# An antibody Fv against a bacterial (2Fe-2S)-binding protein

The starting design was an antibody Fv that sat against the loops of a bacterial (2Fe-2S)-binding protein, with both variable domains in contact. Every structure and outcome described here was computed, and none was measured.

Target: MTFQRACSLAEVPTDEALGVNIGAYGVAVARDGDEVFAIQDLCSHAAVALSEGEVADCTVECWLHGSRFDLRTGKPTGLPATEPVATFPVEVRDTPDGPDVYVDTTTTLNGVTPS

Starting design: VH: EVQLVQSGPELKKPGASVKVSCKASGYTNISYQLNWVRQAPGQGLEWMGWIKINNGEPTYADDFKGRFVFSLDTSVSTAYLQISSLKAEDTAVYYCERLSRESNWGQGTLVTVSS VL: DIQVTQSPSSLSASVGDRVTITCITSTDIGGYLNWYQQKPGKVPKLLISGAYNLRPGVPSRFSGSGSGTDFTLTISSLQPEDVATYYCLQNYGEPVTFGQGTKVEIK

Here is the predicted structure of the unmutated complex.
């Protein structure tokens, strides 16, 4: 179990996700209000970055085909995607320069193996 | 800004090998696929396959299984296309493309195979 | 493999004309079709993803339509800078396949 610093909370946009690399995985860090989420930054349909898509209503959109993924569960909310993406544990930790986001890519919240 | 810079033109004889490079700059996210596309002189575009940047897993179109090898060197952010046992019909421009919202193409590499 | 048949292979039209290019796939691909533009001497450029989604910076005279097996790229008012070869690409199934291309010229 290994949390790593992904970014500052201030860097996370409200209308799209922030893409960061953590080890072998790209991670999309997203927020909905006060909640912060981390999912694998790869659409399950095609290897394109989910961080390039719109975030709204606790979902993120794949820009290529318009599928949306629920940020809590990683499940697609509708077609064309049918497979979930991995969801990762997140911690927001206070620092003197403001809160930072930490992500643990060694485990998943939804049991989906990162690809 | 993101750029894909390919290696320069190659003049080869039948039976030789060539290695085309495609170096990414201005972007370090590993959450994308890199497509390889061929265009013979005066002809249309041919999808050759792709390589997944986060893990180096290649996929080849059927016509390109065998003599064509995709690879990565992540230490220098560079993808490679190697063609062995060159034939005259391999004469073409070879493009790399990052599949992303902004769509990034390398400038192309002309490989000419003649005796 | 999924066959993609693009028509016409070439066309010549006047500035201001409405231009229509068609792609037909051998099997239902949903909306998994992209359109690319390649101007003479230039690298290809993605215009439309997912059959309908106009990419940033692409002029609004370009539009895409269709689903399933029949897809259309439309240029509502052809401009001189639209001289190019246009390709569709299906990315529903592997191998991914391009259409043969449609060369658009000004007469």
């Amino acid at each position: 179990m290994t949390f790593q610093r992904a970014c500052s909370l201030a860097e996370v946009p409200t209308d799209e996700a922030l893409g960061v690399n953590i080890g072998a995985y790209g991670v999309a860090v997203a927020r909905d209000g006060d909640e912060v989420f981390a999912i694998q930054d790869l659409c399950s349909h095609a290897a394109v970055a989910l961080s390039e898509g719109e975030v709204a209503d606790c979902t993120v959109e794949c820009w290529l085909h318009g599928s949306r993924f629920d940020l809590r569960t990683g499940k697609p909310t509708g077609l064309p995607a049918t497979e979930p993406v991995a969801t990762f544990p997140v911690e927001v930790r206070d620092t003197p320069d403001g809160p930072d986001v930490y992500v643990d890519t060694t485990t998943t919240l939804n049991g989906v193996t990162p690809s | 800004e993101v750029q894909l810079v390919q290696s320069g033109p190659e003049l080869k004889k039948p039976g030789a090998s060539v290695k085309v490079s495609c170096k990414a700059s201005g972007y370090t996210n590993i959450s994308y696929q890199l497509n390889w596309v061929r265009q013979a002189p005066g002809q249309g575009l041919e999808w050759m396959g792709w390589i997944k940047i986060n893990n180096g897993e290649p996929t080849y179109a059927d016509d390109f299984k065998g003599r064509f090898v995709f690879s990565l060197d992540t230490s220098v952010s560079t993808a490679y296309l190697q063609i062995s046992s060159l034939k005259a019909e391999d004469t073409a421009v070879y493009y790399c493309e990052r599949l992303s919202r902004e769509s990034n193409w390398g400038q192309g590499t002309l490989v000419t195979v003649s005796s | 493999d999924i066959q993609v048949t693009q028509s016409p292979s070439s066309l010549s039209a006047s500035v201001g004309d409405r231009v229509t290019i068609t792609c037909i796939t051998s099997t239902d691909i949903g909306g998994y079709l992209n359109w690319y533009q390649q101007k003479p001497g230039k690298v290809p450029k993605l215009l439309i993803s997912g059959a309908y989604n106009l990419r940033p910076g692409v002029p609004s005279r370009f539009s895409g339509s269709g689903s399933g097996t029949d897809f259309t790229l439309t240029i509502s008012s052809l401009q001189p800078e639209d001289v190019a070869t246009y390709y569709c690409l299906q990315n529903y199934g592997e191998p991914v396949t391009f259409g043969q291309g449609t060369k658009v010229e000004i007469k």

Numbering is sequential along each chain, with no antibody scheme applied. Binder residues are marked VH or VL.

CDR-H1 lay along the target from Asn21 to Tyr25 and from Asp41 to Ala49, with VH Ser31 and VH Gln33 bonding backbone to backbone with target Ala49 and Ala47. CDR-H3 met target Val48, Glu52 and Trp63, and VL covered target His45, Pro80 and the loop from Trp63 to His65. Each design was built from and compared with the reference, the best design up to that point.

Design 1. VH Arg101Lys in CDR-H3 and VL Asn91Asp in CDR-L3 together outperformed the starting design in silico. VH Lys101 lost the arginine's salt bridge to target Glu16 but kept its backbone-mediated hydrogen bonds with target Glu52 and its packing against Glu52 and Trp63. VL Asp91, like the asparagine, hydrogen-bonded to target His65. A carboxylate can be a stronger partner for histidine than an amide, but neither change was tested alone and the contacts showed no obvious gain. Both were carried into the new reference.

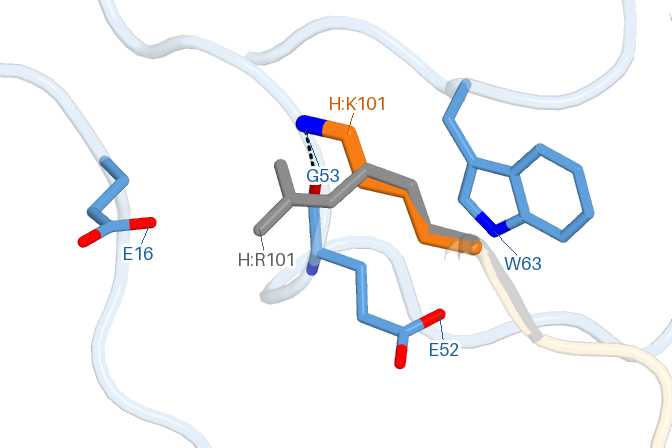
VH Arg101Lys beside target Glu16, Glu52 and Trp63, with the old side chain in gray, the new one in orange and target residues in blue. These views use one predicted model apiece and draw its polar contacts as dashes; only those that persist from model to model count as bonds in the text.

Design 2. VL Gly50Glu, in CDR-L2, was predicted to weaken binding greatly. The glycine had only grazed target Leu64 and His65, and with glutamate the complex could not be modelled reliably. There was probably too little room beside this loop for a long, charged side chain. The glycine stayed.

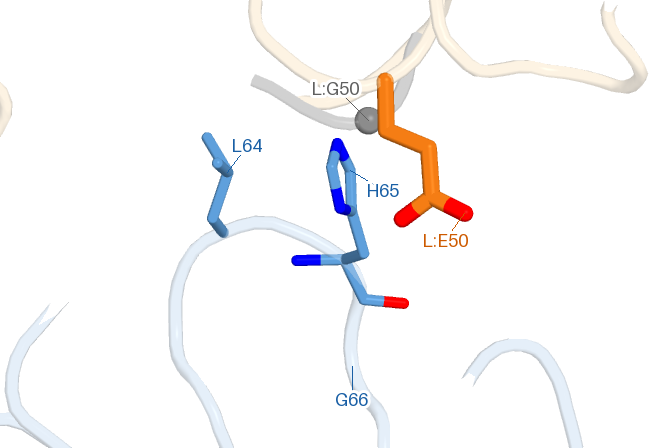
VL Gly50Glu with target Leu64, His65 and Gly66.

Design 3. With VH Leu99Phe in CDR-H3, the design ranked lower and was set aside. Leucine had nestled against target Val48, Trp63 and Leu64, whereas phenylalanine kept Val48 and Leu64 but lost Trp63. Both side chains are hydrophobic, so the difference was likely one of shape, with a branched aliphatic group fitting this patch better than a flat ring.

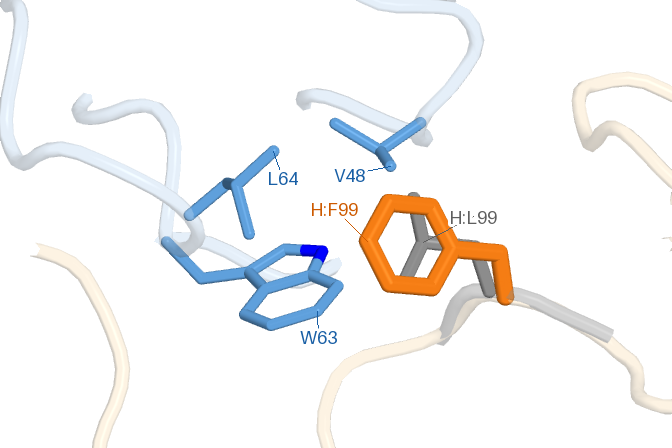
VH Leu99Phe with target Val48, Trp63 and Leu64.

Design 4. VL Tyr32Gln, in CDR-L1, was predicted to be tolerated, ranking about level with the reference. Glutamine preserved the tyrosine's hydrogen bond to target His45 and its contact with His45 and His65, but no longer reached target Pro80. This suggested that meeting the histidines mattered more than having an aromatic ring. The reference kept its tyrosine.

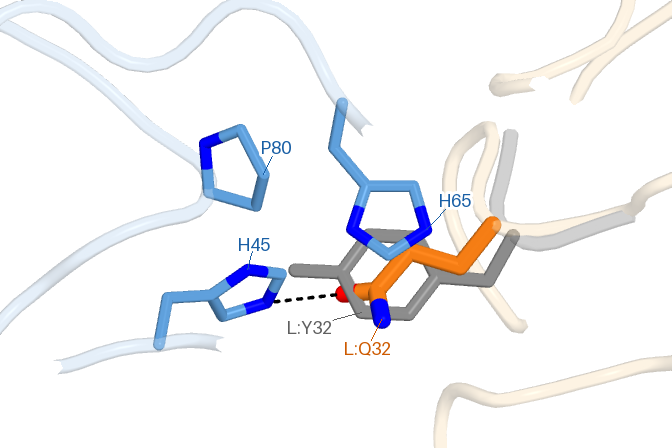
VL Tyr32Gln with target His45, His65 and Pro80.

Design 5. The CDR-H3 pair VH Arg98Asn and VH Lys101Ile underperformed badly in silico and was dropped. In the reference, VH Arg98 formed a salt bridge with target Glu52, while VH Lys101 hydrogen-bonded to that residue and lay against target Trp63. The variant had no dependable placement on the target. Removing both positive charges beside a glutamate was a plausible cause, though the share of each change was unknown.

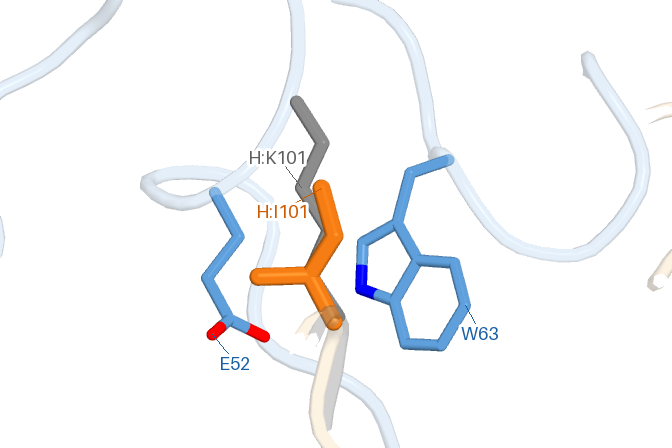
VH Lys101Ile with target Glu52 and Trp63.

Design 6. VH Asn54Phe in CDR-H2, combined with VL Ser49Pro in the framework, was expected to hurt binding and was not kept. VH Phe54 merely rested against target Ser115, where asparagine had hydrogen-bonded to the backbone. VL Pro49 touched target Trp63 and Leu64 but lacked the serine's bond to the Leu64 backbone. Neither new side chain can donate a hydrogen bond. The backbone bonds of VH Ser31 and VH Gln33 to target Ala49 and Ala47 also disappeared, as did the contact of VL Arg55 with target Trp63, so the disturbance reached beyond the changed sites.

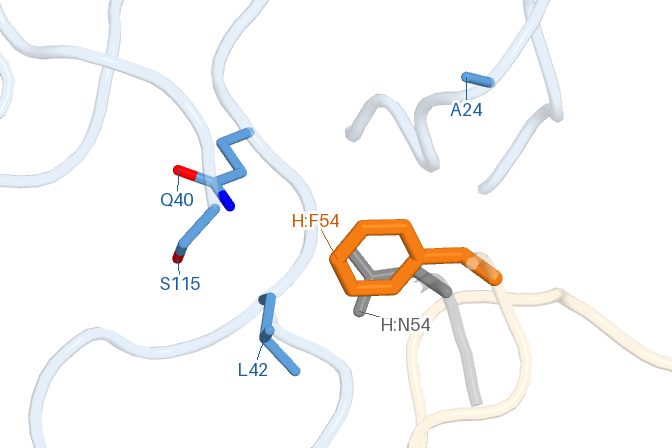
VH Asn54Phe with target Ala24, Gln40, Leu42 and Ser115.

Design 7. VH Ser31Phe, in CDR-H1, ranked below the reference and was discarded. Serine had fitted against target Asp41, Leu42 and Ala49, bonding to Ala49 through the backbone, while phenylalanine found no lasting contact. VH Tyr32 took over at target Asp41 and Leu42, VH Asn29 lost its bond to Asp41, and VH Ile30 let go of target Asn21. The ring was apparently too large for the site, and the loop's contacts rearranged.

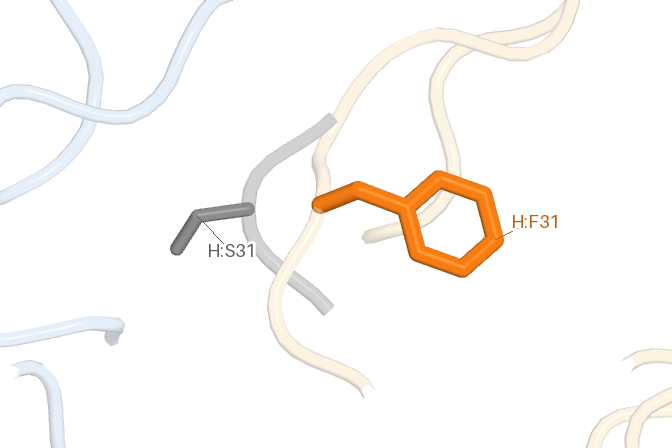
VH Ser31Phe, with the old binder overlaid on the new pose and no target residue near enough to be drawn.

Design 8. VH Ser31Asn, at the same CDR-H1 position, was predicted to weaken binding. Asparagine touched target Gly26 and Asp41 and hydrogen-bonded to the Gly26 backbone, but gave up the serine's contacts with Leu42 and Ala49. The bond from VH Asn54 to target Ser115 went too. Even a modestly larger polar residue seemed to fit poorly here, and the serine was retained.

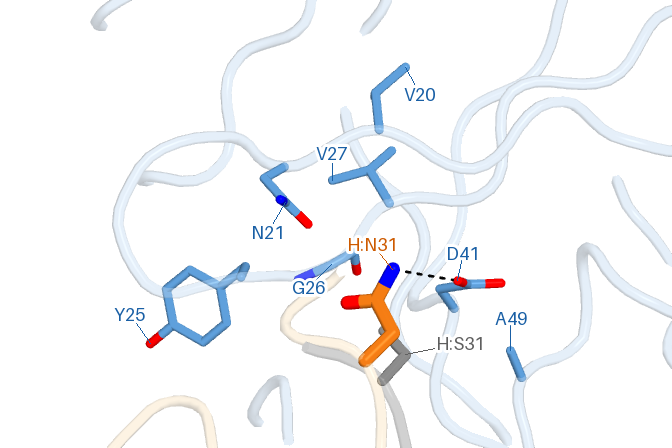
VH Ser31Asn with target Asn21, Gly26, Asp41 and Ala49.

Design 9. Pairing VH Ser31Asn with VL Arg55Ala in CDR-L2 ranked far lower than the reference. No trustworthy complex emerged. Besides altering the serine next to target Asp41 and Ala49, this design removed the long arginine side chain that had lain against target Trp63. Since VH Ser31Asn alone had cost less, the arginine probably gave real support, at least in this background. Neither change was kept.

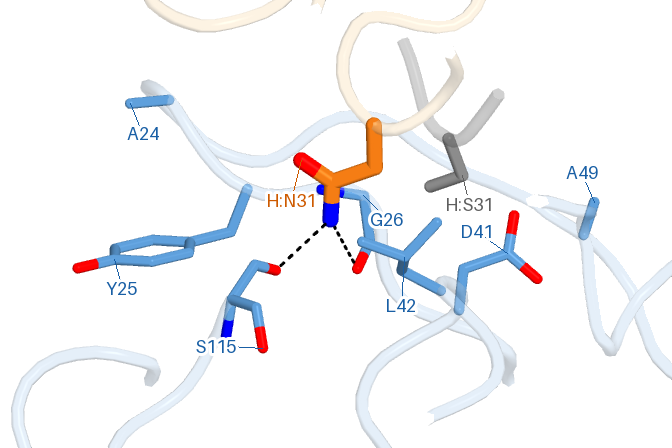
VH Ser31Asn with target Gly26, Asp41, Leu42 and Ala49.

Design 10. VH Ile30Val in CDR-H1 and VH Leu99Asp in CDR-H3 were together predicted to be severely damaging, and both were dropped. The isoleucine had covered target Asn21, Ala24 and Tyr25, and the leucine target Val48, Trp63 and Leu64. The variant's position on the target was too uncertain to read. Valine only trims a methylene group, whereas aspartate brings a charge to a hydrophobic patch, so the latter was the likelier cause, although it was not isolated.

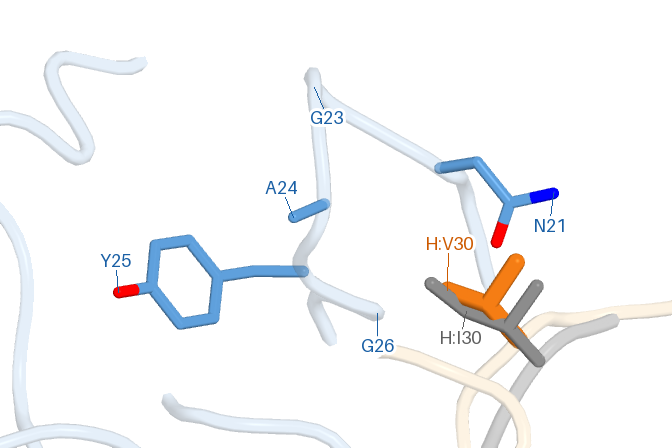
VH Ile30Val with target Asn21, Ala24 and Tyr25.

Design 11. VH Ser31Phe in CDR-H1 with VH Asn54His in CDR-H2 underperformed in silico, leaving the reference in place. The binder shifted on the target, and VH Phe31 again made no stable contact. VH His54 only brushed target Ala24, without the asparagine's bond to Ser115. As in design 7, VH Tyr32 engaged target Asp41 and Leu42 while VH Asn29 and VH Ile30 lost their holds on Asp41 and Asn21. Histidine evidently did not offset the phenylalanine.

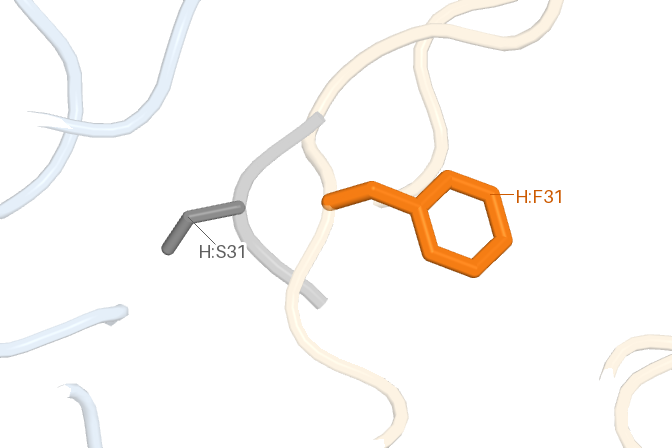
VH Ser31Phe, with the old binder superposed on the new pose and no target residue within drawing range.

Design 12. VH Ile30His in CDR-H1 and VH Lys101Arg in CDR-H3 left predicted binding essentially unchanged and were not adopted. VH Arg101 reproduced the lysine's contacts with target Glu52 and Trp63. VH His30 left the isoleucine's site at target Asn21, Ala24 and Tyr25, and hydrogen-bonded to Asp41 and the backbone of Gly19 and Val20. VH Tyr32 gained target Asp41 and Leu42, while VH Asn29 lost Asp41 and VH Ser31 lost its Asp41 contact and its Ala49 bond. The new polar contacts may have balanced these losses.

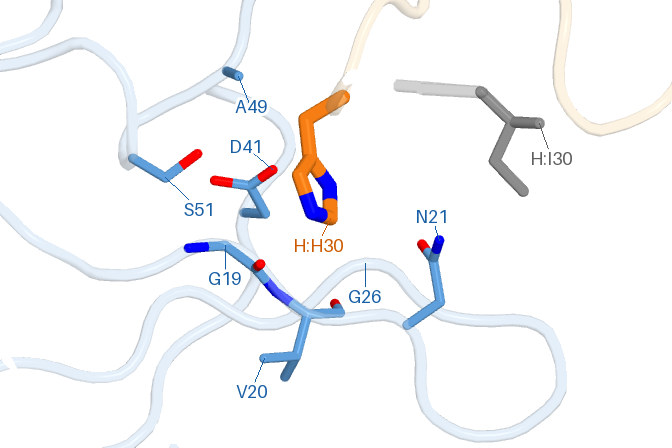
VH Ile30His with target Gly19, Val20, Asn21 and Asp41, the old binder overlaid on the new pose.

Design 13. Together, VH Ser31Gln in CDR-H1 and VH Leu99Asn in CDR-H3 were expected to hurt binding a great deal. The modelling settled on no credible arrangement. Glutamine added length where serine had fitted against target Asp41, Leu42 and Ala49, and asparagine put a polar amide where leucine had met target Val48, Trp63 and Leu64. Either could have been responsible, and neither went forward.

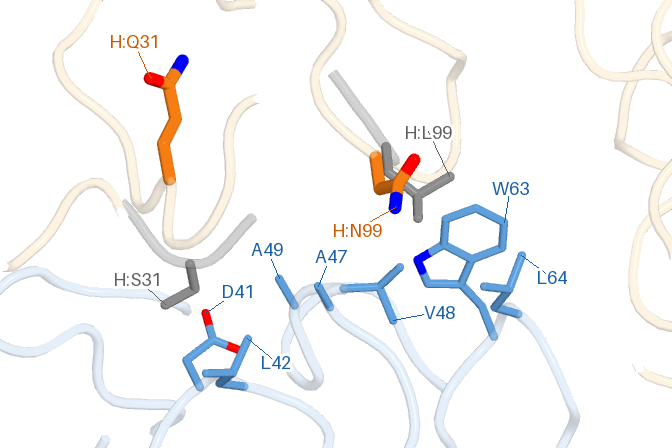
VH Ser31Gln and VH Leu99Asn with target Asp41, Leu42, Val48, Ala49, Trp63 and Leu64.

Design 14. VH Ser31Thr in CDR-H1, with VL Ser49Asp in the framework, ranked much lower and was rejected. No reliable structure was available to inspect. Threonine's extra methyl group may have crowded the site by target Asp41 and Ala49. Aspartate, normally charged, could not donate the hydrogen bond that VL Ser49 had made to the backbone of target Leu64. The two effects could not be separated.

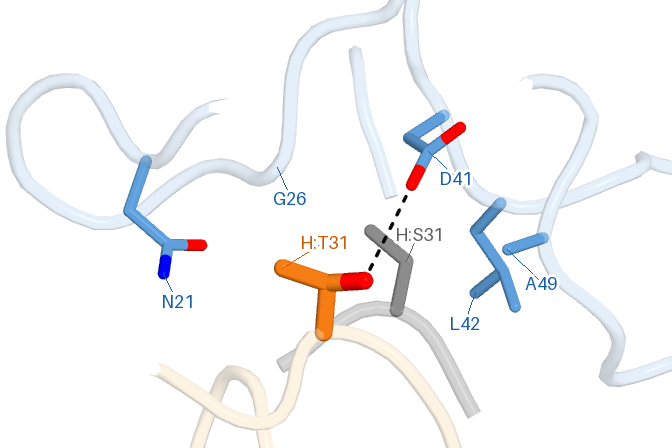
VH Ser31Thr with target Asp41, Leu42 and Ala49.

Design 15. VH Thr28Asn in CDR-H1 and VH Ser100Trp in CDR-H3 were jointly predicted to weaken binding sharply, so the reference stood. The threonine had bonded to target Asn21 through its backbone, which asparagine could in principle also do. The serine had just skimmed target Glu52 and Trp63, and a bulky indole might not have fitted there. With the variant's pose unresolved, this remained conjecture.

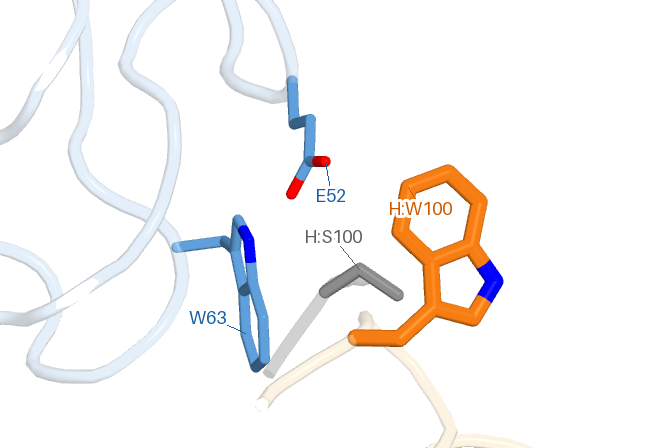
VH Ser100Trp with target Glu52 and Trp63.

Design 16. VH Tyr32Lys, in CDR-H1, was predicted to be damaging and was not retained. Tyrosine had only light contact with target Leu42 and Ala47. Lysine reached target Val48, but the adjacent VH Ser31 lost its contacts with Asp41 and Ala49, including the backbone bond. The ring may therefore have helped position the loop in a way that a flexible, charged chain could not.

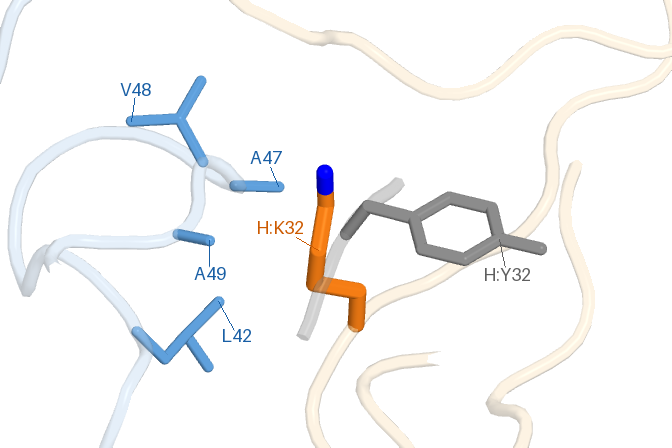
VH Tyr32Lys with target Leu42, Ala47, Val48 and Ala49.

Design 17. VL Gly31Asn in CDR-L1 and VL Asn53Arg in CDR-L2 were together predicted to strengthen binding. Neither original residue had held a consistent contact. VL Asn31 now hydrogen-bonded to the backbone of target His65. VL Arg53 formed a salt bridge with target Glu61, bonded to the Trp63 backbone and lay along His65 and Gly66. Both supplied hydrogen-bond donors from previously idle positions, and the arginine also matched an acidic residue, so either may have contributed. The pair entered the new reference.

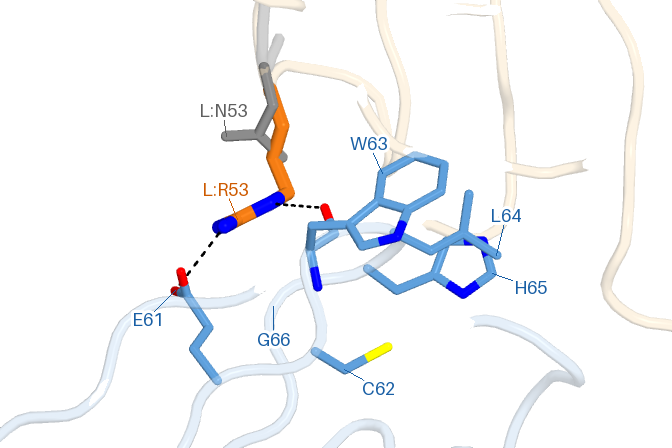
VL Asn53Arg with target Glu61, Trp63, His65 and Gly66.

Design 18. VH Ser100Ala, in CDR-H3, outperformed the reference in silico and was carried forward. Alanine, like serine, made only glancing contact with target Glu52 and Trp63, so the contacts did not explain the gain. Removing a hydroxyl that had no bonding partner on the target may have suited this spot beside the tryptophan.

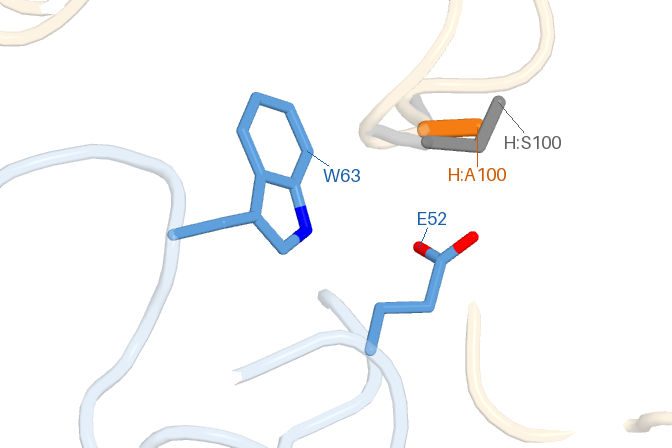
VH Ser100Ala with target Glu52 and Trp63.

Design 18 was the best overall and ranked far higher than the starting design, with moderate confidence in its predicted interface. It carried VH Ser100Ala, VH Arg101Lys, VL Gly31Asn, VL Asn53Arg and VL Asn91Asp.

Final design: VH: EVQLVQSGPELKKPGASVKVSCKASGYTNISYQLNWVRQAPGQGLEWMGWIKINNGEPTYADDFKGRFVFSLDTSVSTAYLQISSLKAEDTAVYYCERLAKESNWGQGTLVTVSS VL: DIQVTQSPSSLSASVGDRVTITCITSTDIGNYLNWYQQKPGKVPKLLISGAYRLRPGVPSRFSGSGSGTDFTLTISSLQPEDVATYYCLQDYGEPVTFGQGTKVEIK

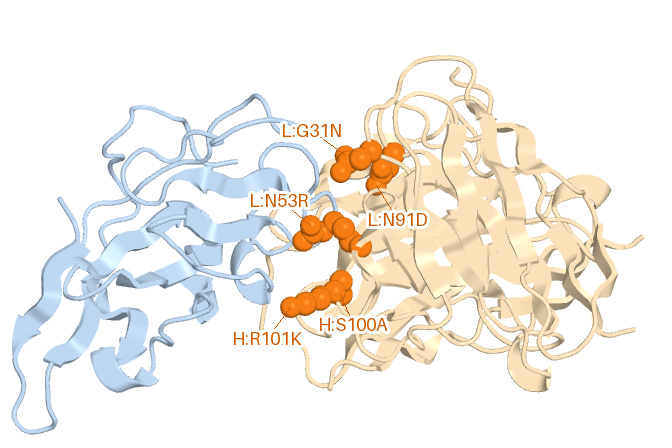
The whole final complex, with the target in pale blue, the binder in pale orange and the side chains that differ from the start as orange spheres.

The predictions favored a binder that surrounded the target's segment from Glu61 to Gly66. Leucine at VH 99 suited the hydrophobic patch of target Val48, Trp63 and Leu64, and VL Arg55 lay against Trp63. Around them, the preferred designs had arginine at VL 53 for target Glu61, hydrogen-bond donors at VL 31 and VL 49 for the loop's backbone, and aspartate at VL 91 for His65. Either tyrosine or glutamine served at VL 32, facing the target's histidines. Near target Glu52, the better designs had alanine at VH 100 and lysine at VH 101, with arginine also appearing acceptable at the latter. In CDR-H1, the predictions favored serine at VH 31 and tyrosine at VH 32, with the backbone bonded to target Ala47 and Ala49.

They disfavored larger side chains at VH 31, lysine at VH 32, glutamate at VL 50 and phenylalanine at VH 99. On the weaker evidence of paired changes, they also argued against polar residues at VH 99, bulk at VH 100, replacing VH Asn54 or VL Ser49, shortening VL Arg55, and removing both positive charges near target Glu52.